The target is a polyketide cyclase from Pseudonocardiaceae.

Target sequence: MPRDSYRFRNVWTVRARADRVFAALVDVEGYPAWWPDVRAVRRIDGDSGDVLVRAVLPVALWLRLKRADEDPVAGRMRVAISGDLEGYSRAHLTQDGDVTVVRIDQDVELCKRSLLPFESLLRPVLRANHGAMMWRGQRGLRRHLA

Starting binder sequence: DEEFKELLEESKEKVKEHSDNEKLMEEFLKILEEFLEVVEDDEEMAKFVKRLIKFVKKELKKLRQ

Folding the sequences together gives this model.
């Protein structure tokens, strides 16, 4: 059986201009300043970096993020994810008055070997944790750009 | 909040599906207890994890009787 995938959709609203929101989202090295669940970022090169996500301890997730697409005019970006998760994250930004609406789609598989024997038991826990992490991300970005 | 309630019920159902496997349940409980330390500053997530820990302990007690 292939590993189960996780598909997430989130909508963030941020009271800031779309170009500011886009700039913050593509600046992955800046994430630890406003997104509590992103604990460390190490740049590998201009398009990629390693990220430690602590929202799932005792099992740390080490992710490698690589820029796939960035289109600031269209307000679209995509990041390939590898490592302890495999897949991608996409965002589409639209301006609605004073508010930027960020539609975030993620499709990832869990690849951390120490968790795989427990994946069925962990699935709803990991989904709950992802929701909490995204809520904190939205709150953090709102404060960061206020 | 309602989403957390739904996910908690789903988690309990998954635990029941594995409730006859004592070793797996013990290892899962250990993971949950360590996870609680990580999320203790998130009130809603901590509540979720604590309730699930309590449920797993209840199932383990039944199994050992």
């Amino acid at each position: 059986m292939p590993r189960d995938s996780y598909r997430f959709r989130n909508v963030w609203t941020v009271r800031a201009r779309a170009d500011r929101v886009f700039a913050a989202l593509v600046d992955v090295e800046g994430y630890p300043a406003w997104w509590p669940d992103v604990r460390a970022v190490r740049r590998i090169d201009g398009d990629s970096g390693d990220v430690l996500v602590r929202a799932v301890l005792p099992v740390a997730l080490w992710l490698r993020l690589k820029r796939a697409d960035e289109d600031p005019v269209a307000g679209r970006m995509r990041v390939a994810i590898s490592g302890d998760l495999e897949g991608y994250s996409r965002a589409h930004l639209t301006q609605d008055g004073d508010v930027t609406v960020v539609r975030i789609d993620q499709d990832v598989e869990l690849c951390k070997r120490s968790l795989l024997p427990f994946e069925s038991l962990l699935r709803p826990v990991l989904r709950a944790n992802h929701g909490a992490m995204m809520w904190r991300g939205q709150r953090g970005l709102r404060r960061h750009l206020a | 909040d309602e989403e957390f309630k739904e996910l908690l019920e789903e988690s309990k159902e998954k635990v029941k599906e594995h409730s006859d496997n004592e070793k797996l349940m013990e290892e899962f409980l250990k993971i949950l207890e360590e996870f609680l330390e990580v999320v203790e500053d998130d009130e809603e997530m901590a509540k979720f994890v604590k309730r699930l820990i309590k449920f797993v302990k209840k199932e383990l007690k039944k199994l050992r009787q």

All structures and outcomes here come from a structure prediction model, and none has been tested by experiment.

The first trial changes the binder's second helix with Phe28→Gln/Phe35→Tyr, and it scores far below the starting design, which remains the incumbent. Originally, Phe28 lies against the target's Leu121 and Leu122, and Phe35 against its Val56, Val125 and Asn129. The variant cannot be placed on the target with confidence. Both changes bring polar groups to a largely hydrophobic surface, which may be costly, but this trial cannot separate their effects.

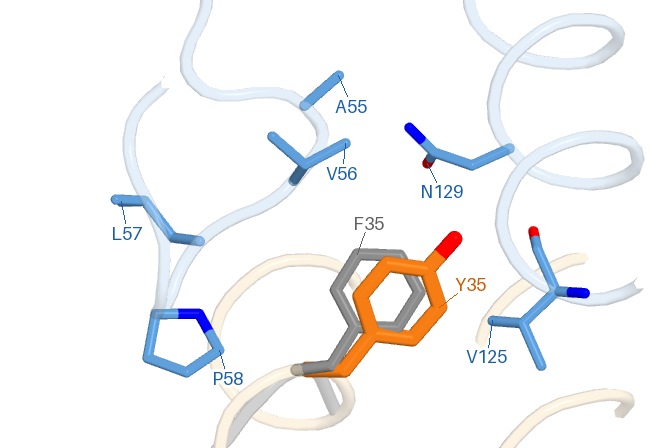
Phe35→Tyr laid onto the earlier design's pose near the target's Val56, Val125 and Asn129, with the old side chain gray, the new one orange and target residues blue. These views use one predicted model apiece and draw its polar contacts as dashes; some don't hold up in repeat predictions, and the text doesn't count them.

Trial 2, Ile31→Met/Phe35→Tyr, scores far above the starting design and becomes the incumbent. Where Ile31 meets only the target's Phe118, the longer, flexible methionine also reaches Leu57 and Pro58. Tyr35 keeps the target's Val56 and Val125, adds Leu57 and hydrogen-bonds to Asn129. Either change could account for the gain. Since tyrosine is acceptable here, the loss of Phe28 becomes the likelier cause of the first result.

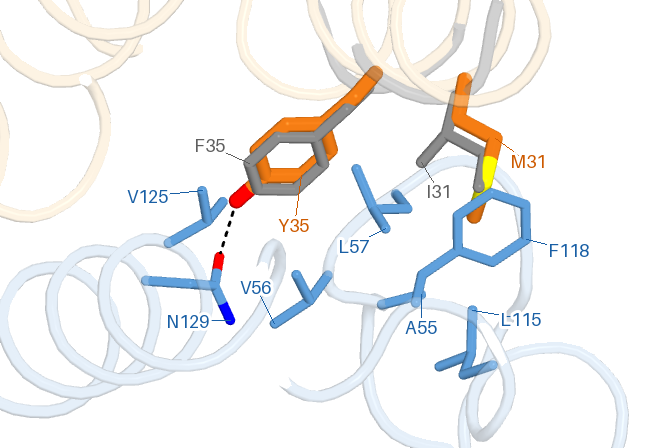
Phe35→Tyr and Ile31→Met, with the target's Val56, Leu57, Phe118, Val125 and Asn129.

With Leu7→Ala/Ser11→Val/Tyr35→Phe, trial 3 is far inferior by the score. In the incumbent's first helix, Leu7 covers the target's Pro124, Arg127 and Ala128, and Ser11 sits against Pro124. The variant has no reliable placement. Alanine probably leaves a gap, branched valine may crowd the proline, and phenylalanine lacks the hydroxyl that bonds to the target's Asn129. Any of these could contribute.

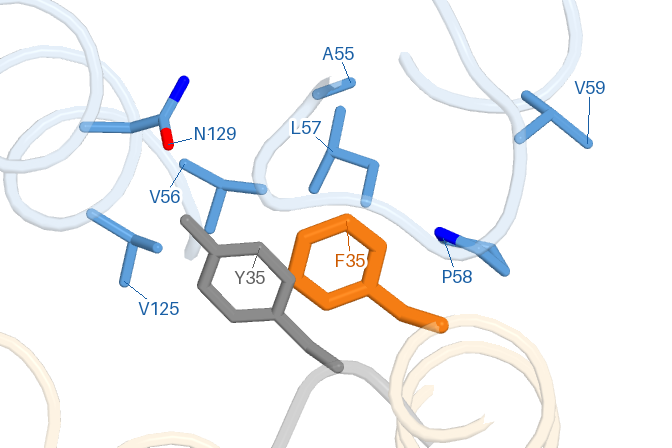
Tyr35→Phe beside the target's Val56, Leu57, Val125 and Asn129.

Trial 4 makes Glu10→Ile/Glu27→Arg/Val39→Ile and falls far below the incumbent. The new residues keep the old partners on the target: position 10 rests on Pro124, position 27 on Phe118, and position 39 only grazes Arg54. Elsewhere, the binder's Lys14 loses the target's Pro124. These contacts explain little, although replacing glutamates makes the binder more positive, which may suit this arginine-rich site poorly.

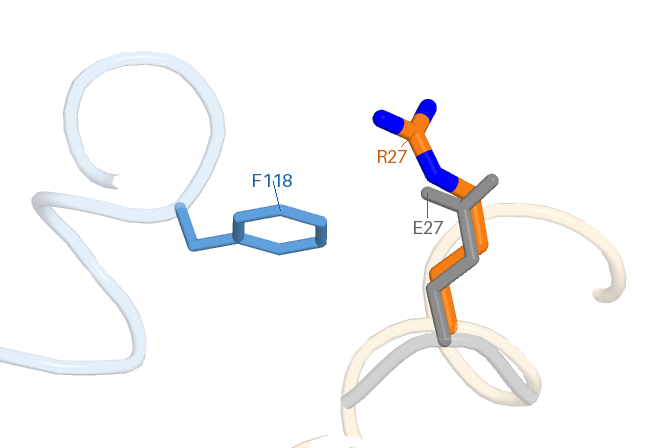
Glu27→Arg next to the target's Phe118.

In trial 5, Leu24→Lys/Glu27→Gln/Phe28→Leu also scores far lower. Lys24 still meets the target's Phe118 and Leu121, Gln27 its Phe118, and Leu28 its Leu121, while the binder's Met31 slips off the target's Leu57. Keeping the same neighbours does not guarantee the same fit. A charge at 24 and a smaller side chain at 28 plausibly cover this greasy patch less well.

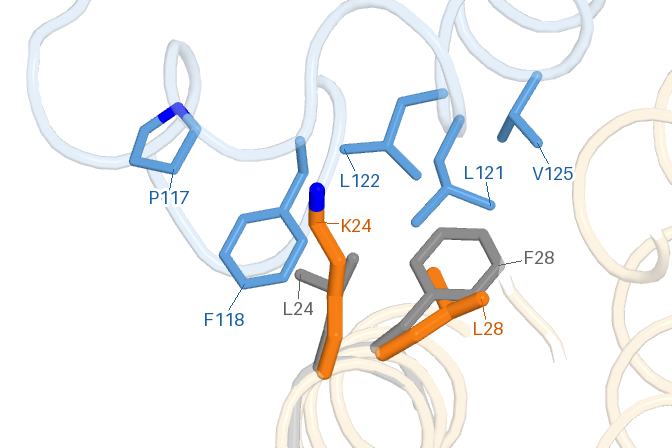
Leu24→Lys and Phe28→Leu, with the target's Phe118, Leu121 and Leu122.

Asp42→Ser, alone in trial 6, scores below the incumbent. Asp42 lies in the loop between the binder's second and third helices and forms a salt bridge with the target's Arg136. Serine hydrogen-bonds to the same arginine, and the binder's Lys14 again loses the target's Pro124. A neutral hydroxyl appears to be an incomplete substitute for a negative charge here.

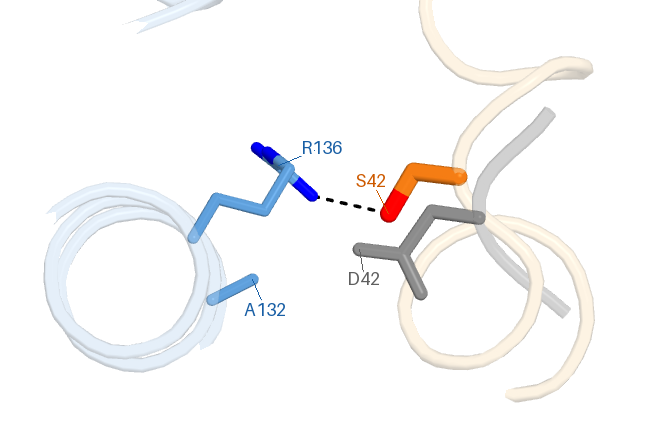
Asp42→Ser with the target's Ala132 and Arg136.

Trial 7 combines Glu17→Phe/Glu34→Arg/Phe48→Ile, and the result is far inferior by the score. Beforehand, Glu17 has no lasting contact with the target, Glu34 lies against its Pro58, and Phe48, in the third helix, covers its Val125 and Ala128. Afterwards, the model finds no convincing arrangement of the pair. Losing the ring at 48 is one possible cause, and losing negative charge is another.

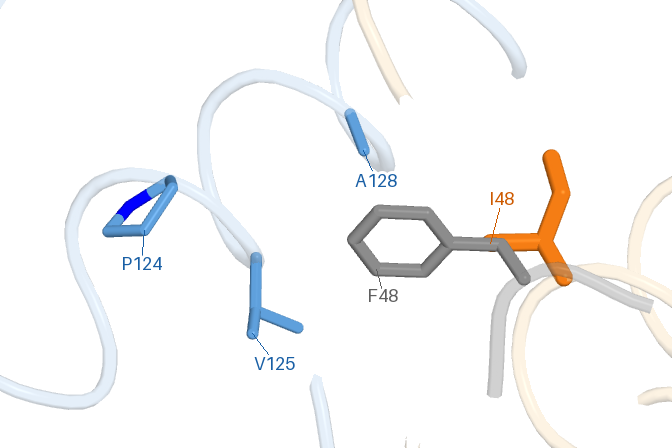
Phe48→Ile laid onto the earlier design's pose, near the target's Pro124, Val125 and Ala128.

Trial 8 is Leu24→Tyr, which scores far below the incumbent. Like leucine, tyrosine contacts the target's Phe118 and Leu121, and it adds a hydrogen bond to the backbone of Pro117. The binder's Lys14, however, leaves the target's Pro124. The contacts alone do not account for so large a drop, though the bulkier ring may shift the binder. An added hydrogen bond need not improve a design.

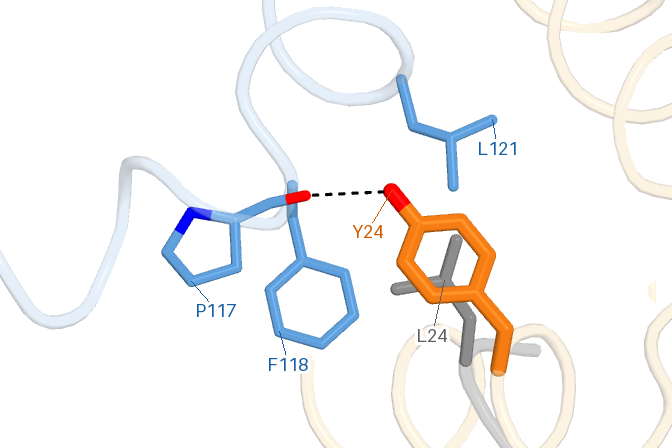
Leu24→Tyr among the target's Pro117, Phe118 and Leu121.

For trial 9, His18→Val/Asp41→Tyr, the score is far below the incumbent's. His18, in the first helix, rests on the target's Leu121, and the loop residue Asp41 forms a salt bridge with its Arg54. The variant's position on the target is uncertain. Valine may be too short to replace the histidine, and tyrosine cannot supply the aspartate's charge.

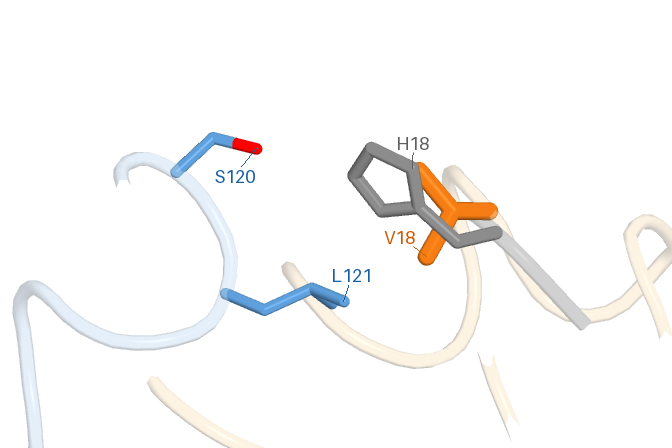
His18→Val near the target's Ser120 and Leu121.

Leu32→Lys makes trial 10 far inferior by the score. Leu32, in the second helix, only brushes the target's Leu57, yet with lysine there the complex is no longer confidently modelled. So light a contact hardly explains the result. The leucine may support the binder's own core, or the new charge may lie too near a hydrophobic part of the interface.

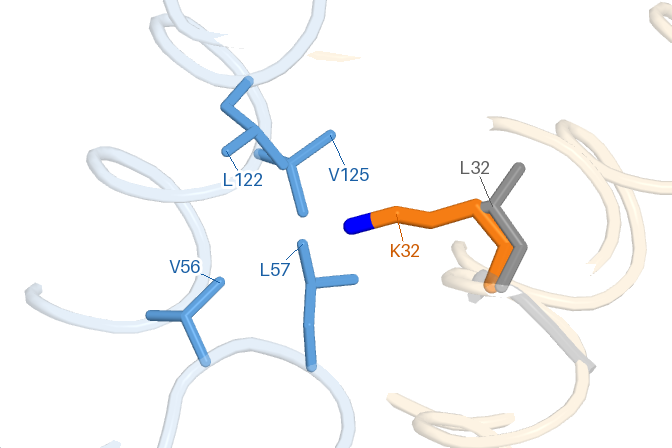
Leu32→Lys laid onto the earlier design's pose, with the target's Val56, Leu57, Leu122 and Val125.

Trial 11 tries Met31→Lys next door and scores about level with the incumbent, which is retained. Lysine keeps methionine's contacts with the target's Leu57 and Phe118 and gives up Pro58. Its long hydrocarbon stem can presumably do much of the same work while the charged tip stays in water. The same amino acid thus fares very differently at adjacent positions.

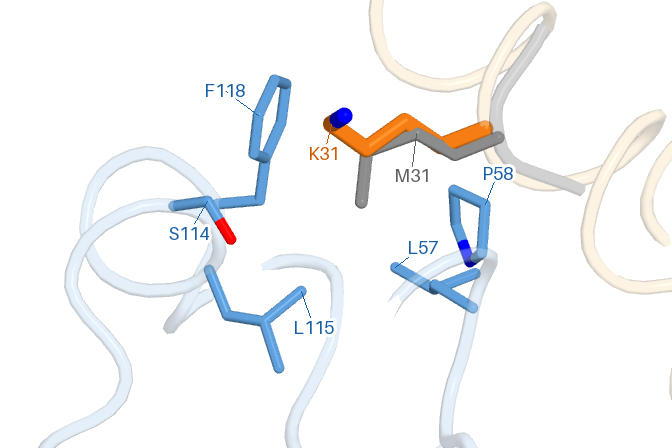
Met31→Lys with the target's Leu57, Pro58 and Phe118.

In trial 12, Phe4→Tyr/Val38→Glu/Arg51→Lys leaves the score essentially unchanged and is not carried forward. Either ring at position 4 lies against the target's Ala128, and neither residue at 51 makes a steady contact. Val38 hydrogen-bonds to the target's Arg54 through the backbone, whereas Glu38 forms a salt bridge with it and lies against both Arg54 and Leu57. The new charge pair brings no net gain in this combination, perhaps because exposed charges are already well solvated.

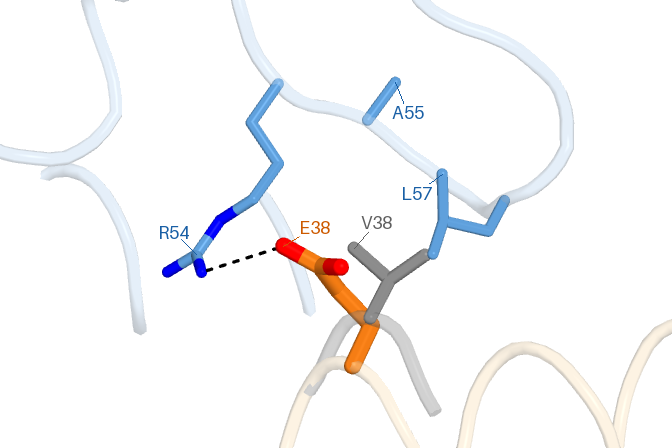
Val38→Glu beside the target's Arg54, Ala55 and Leu57.

Trial 13, Leu7→Phe/Glu10→Pro, comes in far below the incumbent. Leu7 fits against the target's Pro124, Arg127 and Ala128, with Glu10 also on Pro124, but the variant yields no dependable complex. Proline lacks the backbone NH that a helix needs and probably distorts the first helix. That makes it hard to judge whether phenylalanine alone would fit at 7.

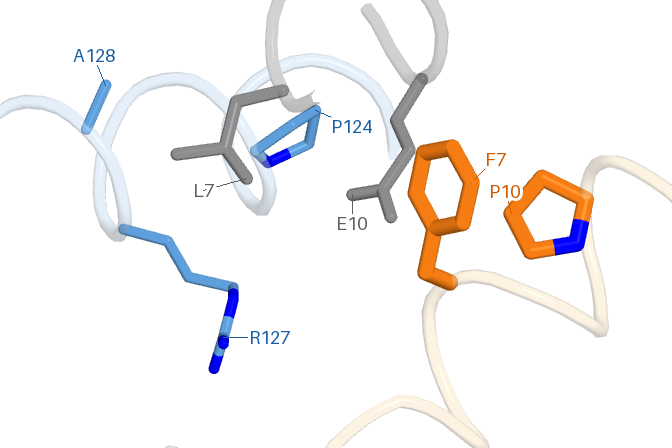
Leu7→Phe and Glu10→Pro laid onto the earlier design's pose, near the target's Pro124, Arg127 and Ala128.

Trial 14 makes Lys14→Arg, which is superior by the score and becomes the incumbent. Lysine lies against the target's Leu121 and Pro124. Arginine leaves Leu121, keeps Pro124, lies along Arg123 and hydrogen-bonds to Ser120, including its backbone. The broad guanidinium group offers more hydrogen-bond donors than lysine's amine, and its new bonds seem to outweigh the nearby positive charge of the target's Arg123.

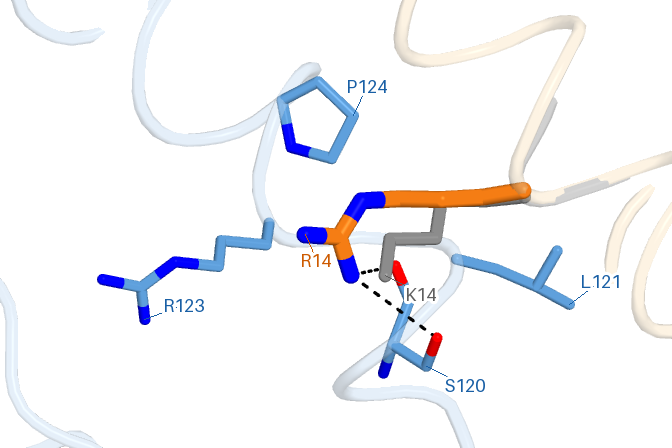
Lys14→Arg with the target's Ser120, Leu121, Arg123 and Pro124.

Arg14→Leu/Leu24→Ala/Asp42→Tyr, in trial 15, scores far below the new incumbent. No trustworthy placement emerges. Leucine's side chain cannot hydrogen-bond to the target's Ser120, alanine offers little to cover its Phe118 and Leu121, and tyrosine cannot form the salt bridge to its Arg136. Earlier single changes show that all these positions matter, so the loss may well be shared.

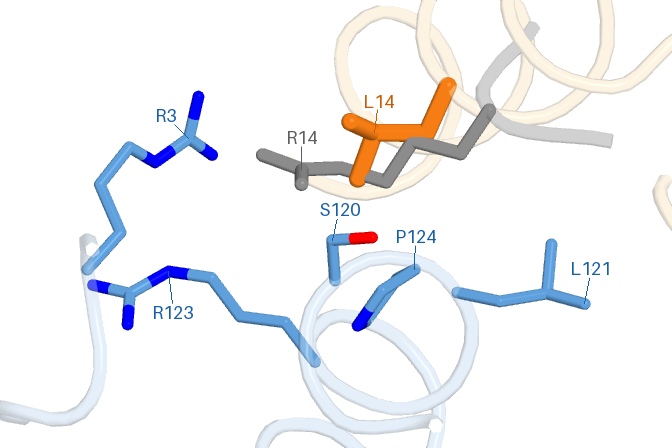
Arg14→Leu near the target's Ser120, Arg123 and Pro124.

Trial 16 introduces Glu3→Phe/Phe4→Tyr/Met45→Leu and scores above the incumbent, replacing it. Glu3 has no lasting contact, but Phe3 reaches the target's Ala128, Gly131 and Trp135. Phe4 only skims the target's Ala128 and Ala132, while Tyr4 rests on Ala128 and Trp135. In the third helix, Leu45 keeps the target's Ala128 and trades Asn129 for Ala132. The binder's Ser11 and Glu34 lose their close contacts with the target's Pro124 and Pro58, respectively.

Alanine and glycine leave room for large side chains to lie close to a helix, and tryptophan offers a broad aromatic face. Fuller coverage of this patch is a reasonable explanation, though no one change can claim the gain.

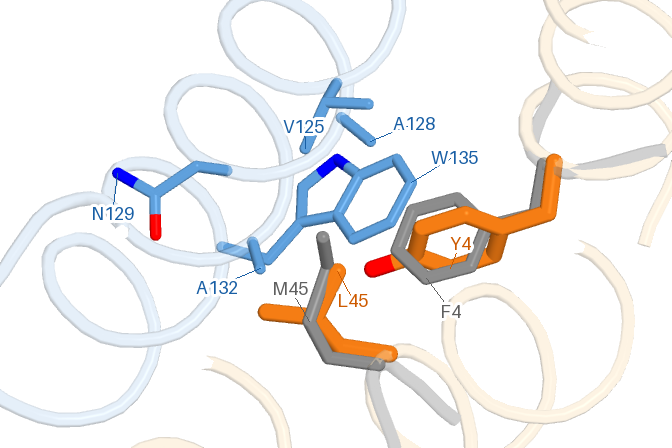
Met45→Leu and Phe4→Tyr, with the target's Ala128, Asn129, Ala132 and Trp135.

With Ser11→Ala/Val38→Glu/Leu63→Ile, trial 17 roughly ties the incumbent, which stays. Ser11 just grazes the target's Pro124 and Val125, and alanine settles against Pro124. Val38 has its backbone hydrogen bond to the target's Arg54 and touches Ala55, whereas Glu38 this time merely brushes Arg54. Position 63 has no steady target contact either way, and the binder's Met31 loses the target's Pro58. Small gains and losses may cancel.

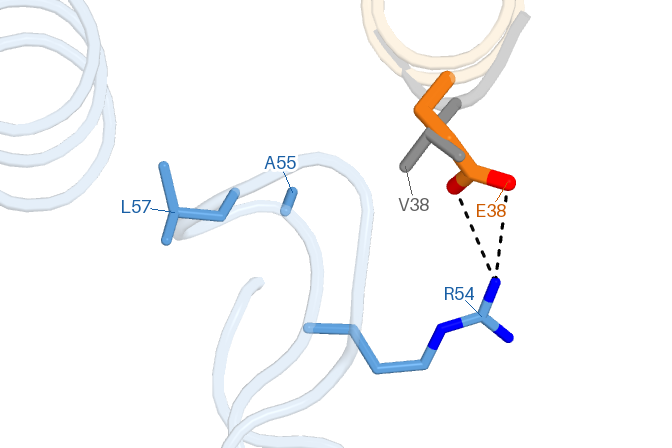
Val38→Glu with the target's Arg54, Ala55 and Leu57.

Trial 18, Glu10→Gln/Phe48→Ile, is far inferior by the score. The incumbent holds Glu10 against the target's Pro124 and Phe48 against its Val125 and Ala128, while the variant cannot be positioned reliably. Glutamine removes a charge but largely preserves the shape. Isoleucine alters both size and shape, as it did in trial 7.

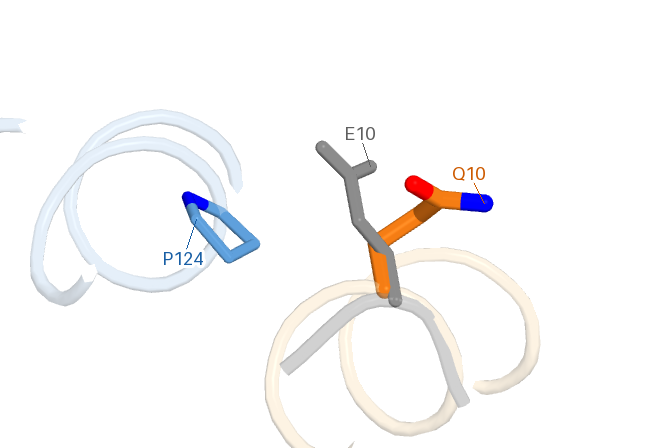
Glu10→Gln laid onto the earlier design's pose, beside the target's Pro124.

Trial 19 makes Phe48→Ile alone, and it scores far below the incumbent. The ring that covers the target's Val125 and Ala128 is gone, and the model again settles on no credible complex. This change by itself could therefore explain trials 7 and 18, leaving their other changes unjudged. Isoleucine is hydrophobic too, so the position probably needs phenylalanine's reach and flat shape.

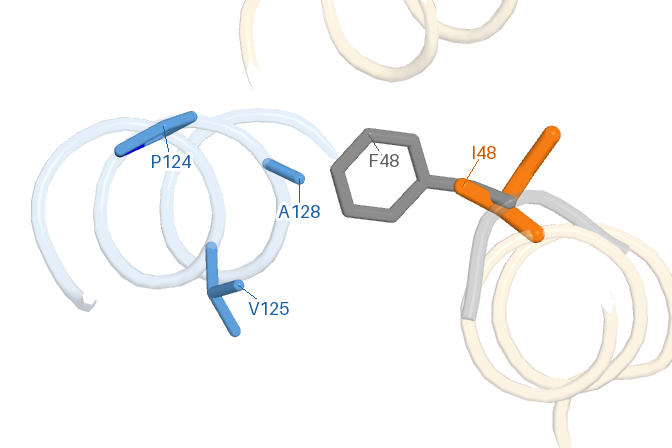
Phe48→Ile near the target's Pro124, Val125 and Ala128.

The best design overall is that of trial 16. It carries Glu3→Phe/Phe4→Tyr/Lys14→Arg/Ile31→Met/Phe35→Tyr/Met45→Leu, scores far above the starting design and has a confidently predicted interface.

Final binder sequence: DEFYKELLEESKERVKEHSDNEKLMEEFLKMLEEYLEVVEDDEELAKFVKRLIKFVKKELKKLRQ

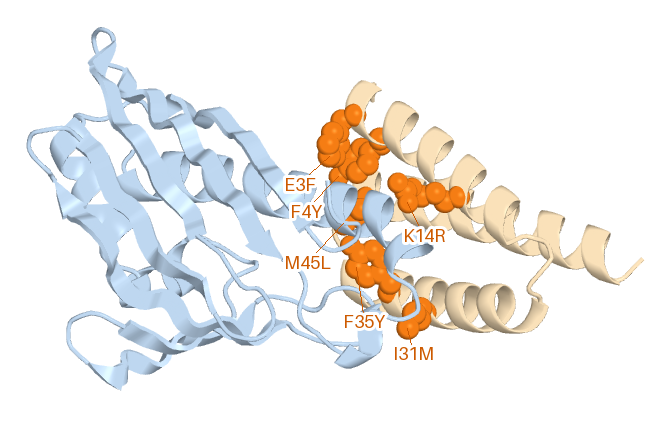
The whole final complex, with the target pale blue, the binder pale orange and the side chains that differ from the start as orange spheres.

The predictions favor a binder that covers the target's helical surface from Leu121 to Trp135, and the neighbouring loops, with well-fitted hydrophobic side chains. The clearest single-change evidence is for keeping the binder's Phe48, over the target's Val125 and Ala128, and Leu24, against its Phe118 and Leu121, along with Leu32 despite its slight contact. Combined changes support the binder's Leu7, Phe28 and Tyr35, whose hydroxyl bonds to the target's Asn129. They also support aromatic rings at 3 and 4, facing the target's Trp135, together with leucine at 45. Position 31 takes a long, flexible side chain, either methionine or lysine.

Among polar contacts, the predictions favor arginine at binder position 14, bonded to the target's Ser120, and aspartate at 42, paired with its Arg136. The binder's Asp41, paired with the target's Arg54, also looks worth keeping, on weaker evidence. Positions 11 and 38 appear to tolerate alanine and glutamate, respectively. The changes to avoid are isoleucine at 48, tyrosine at 24, lysine at 32, serine at 42 and, probably, proline within the first helix.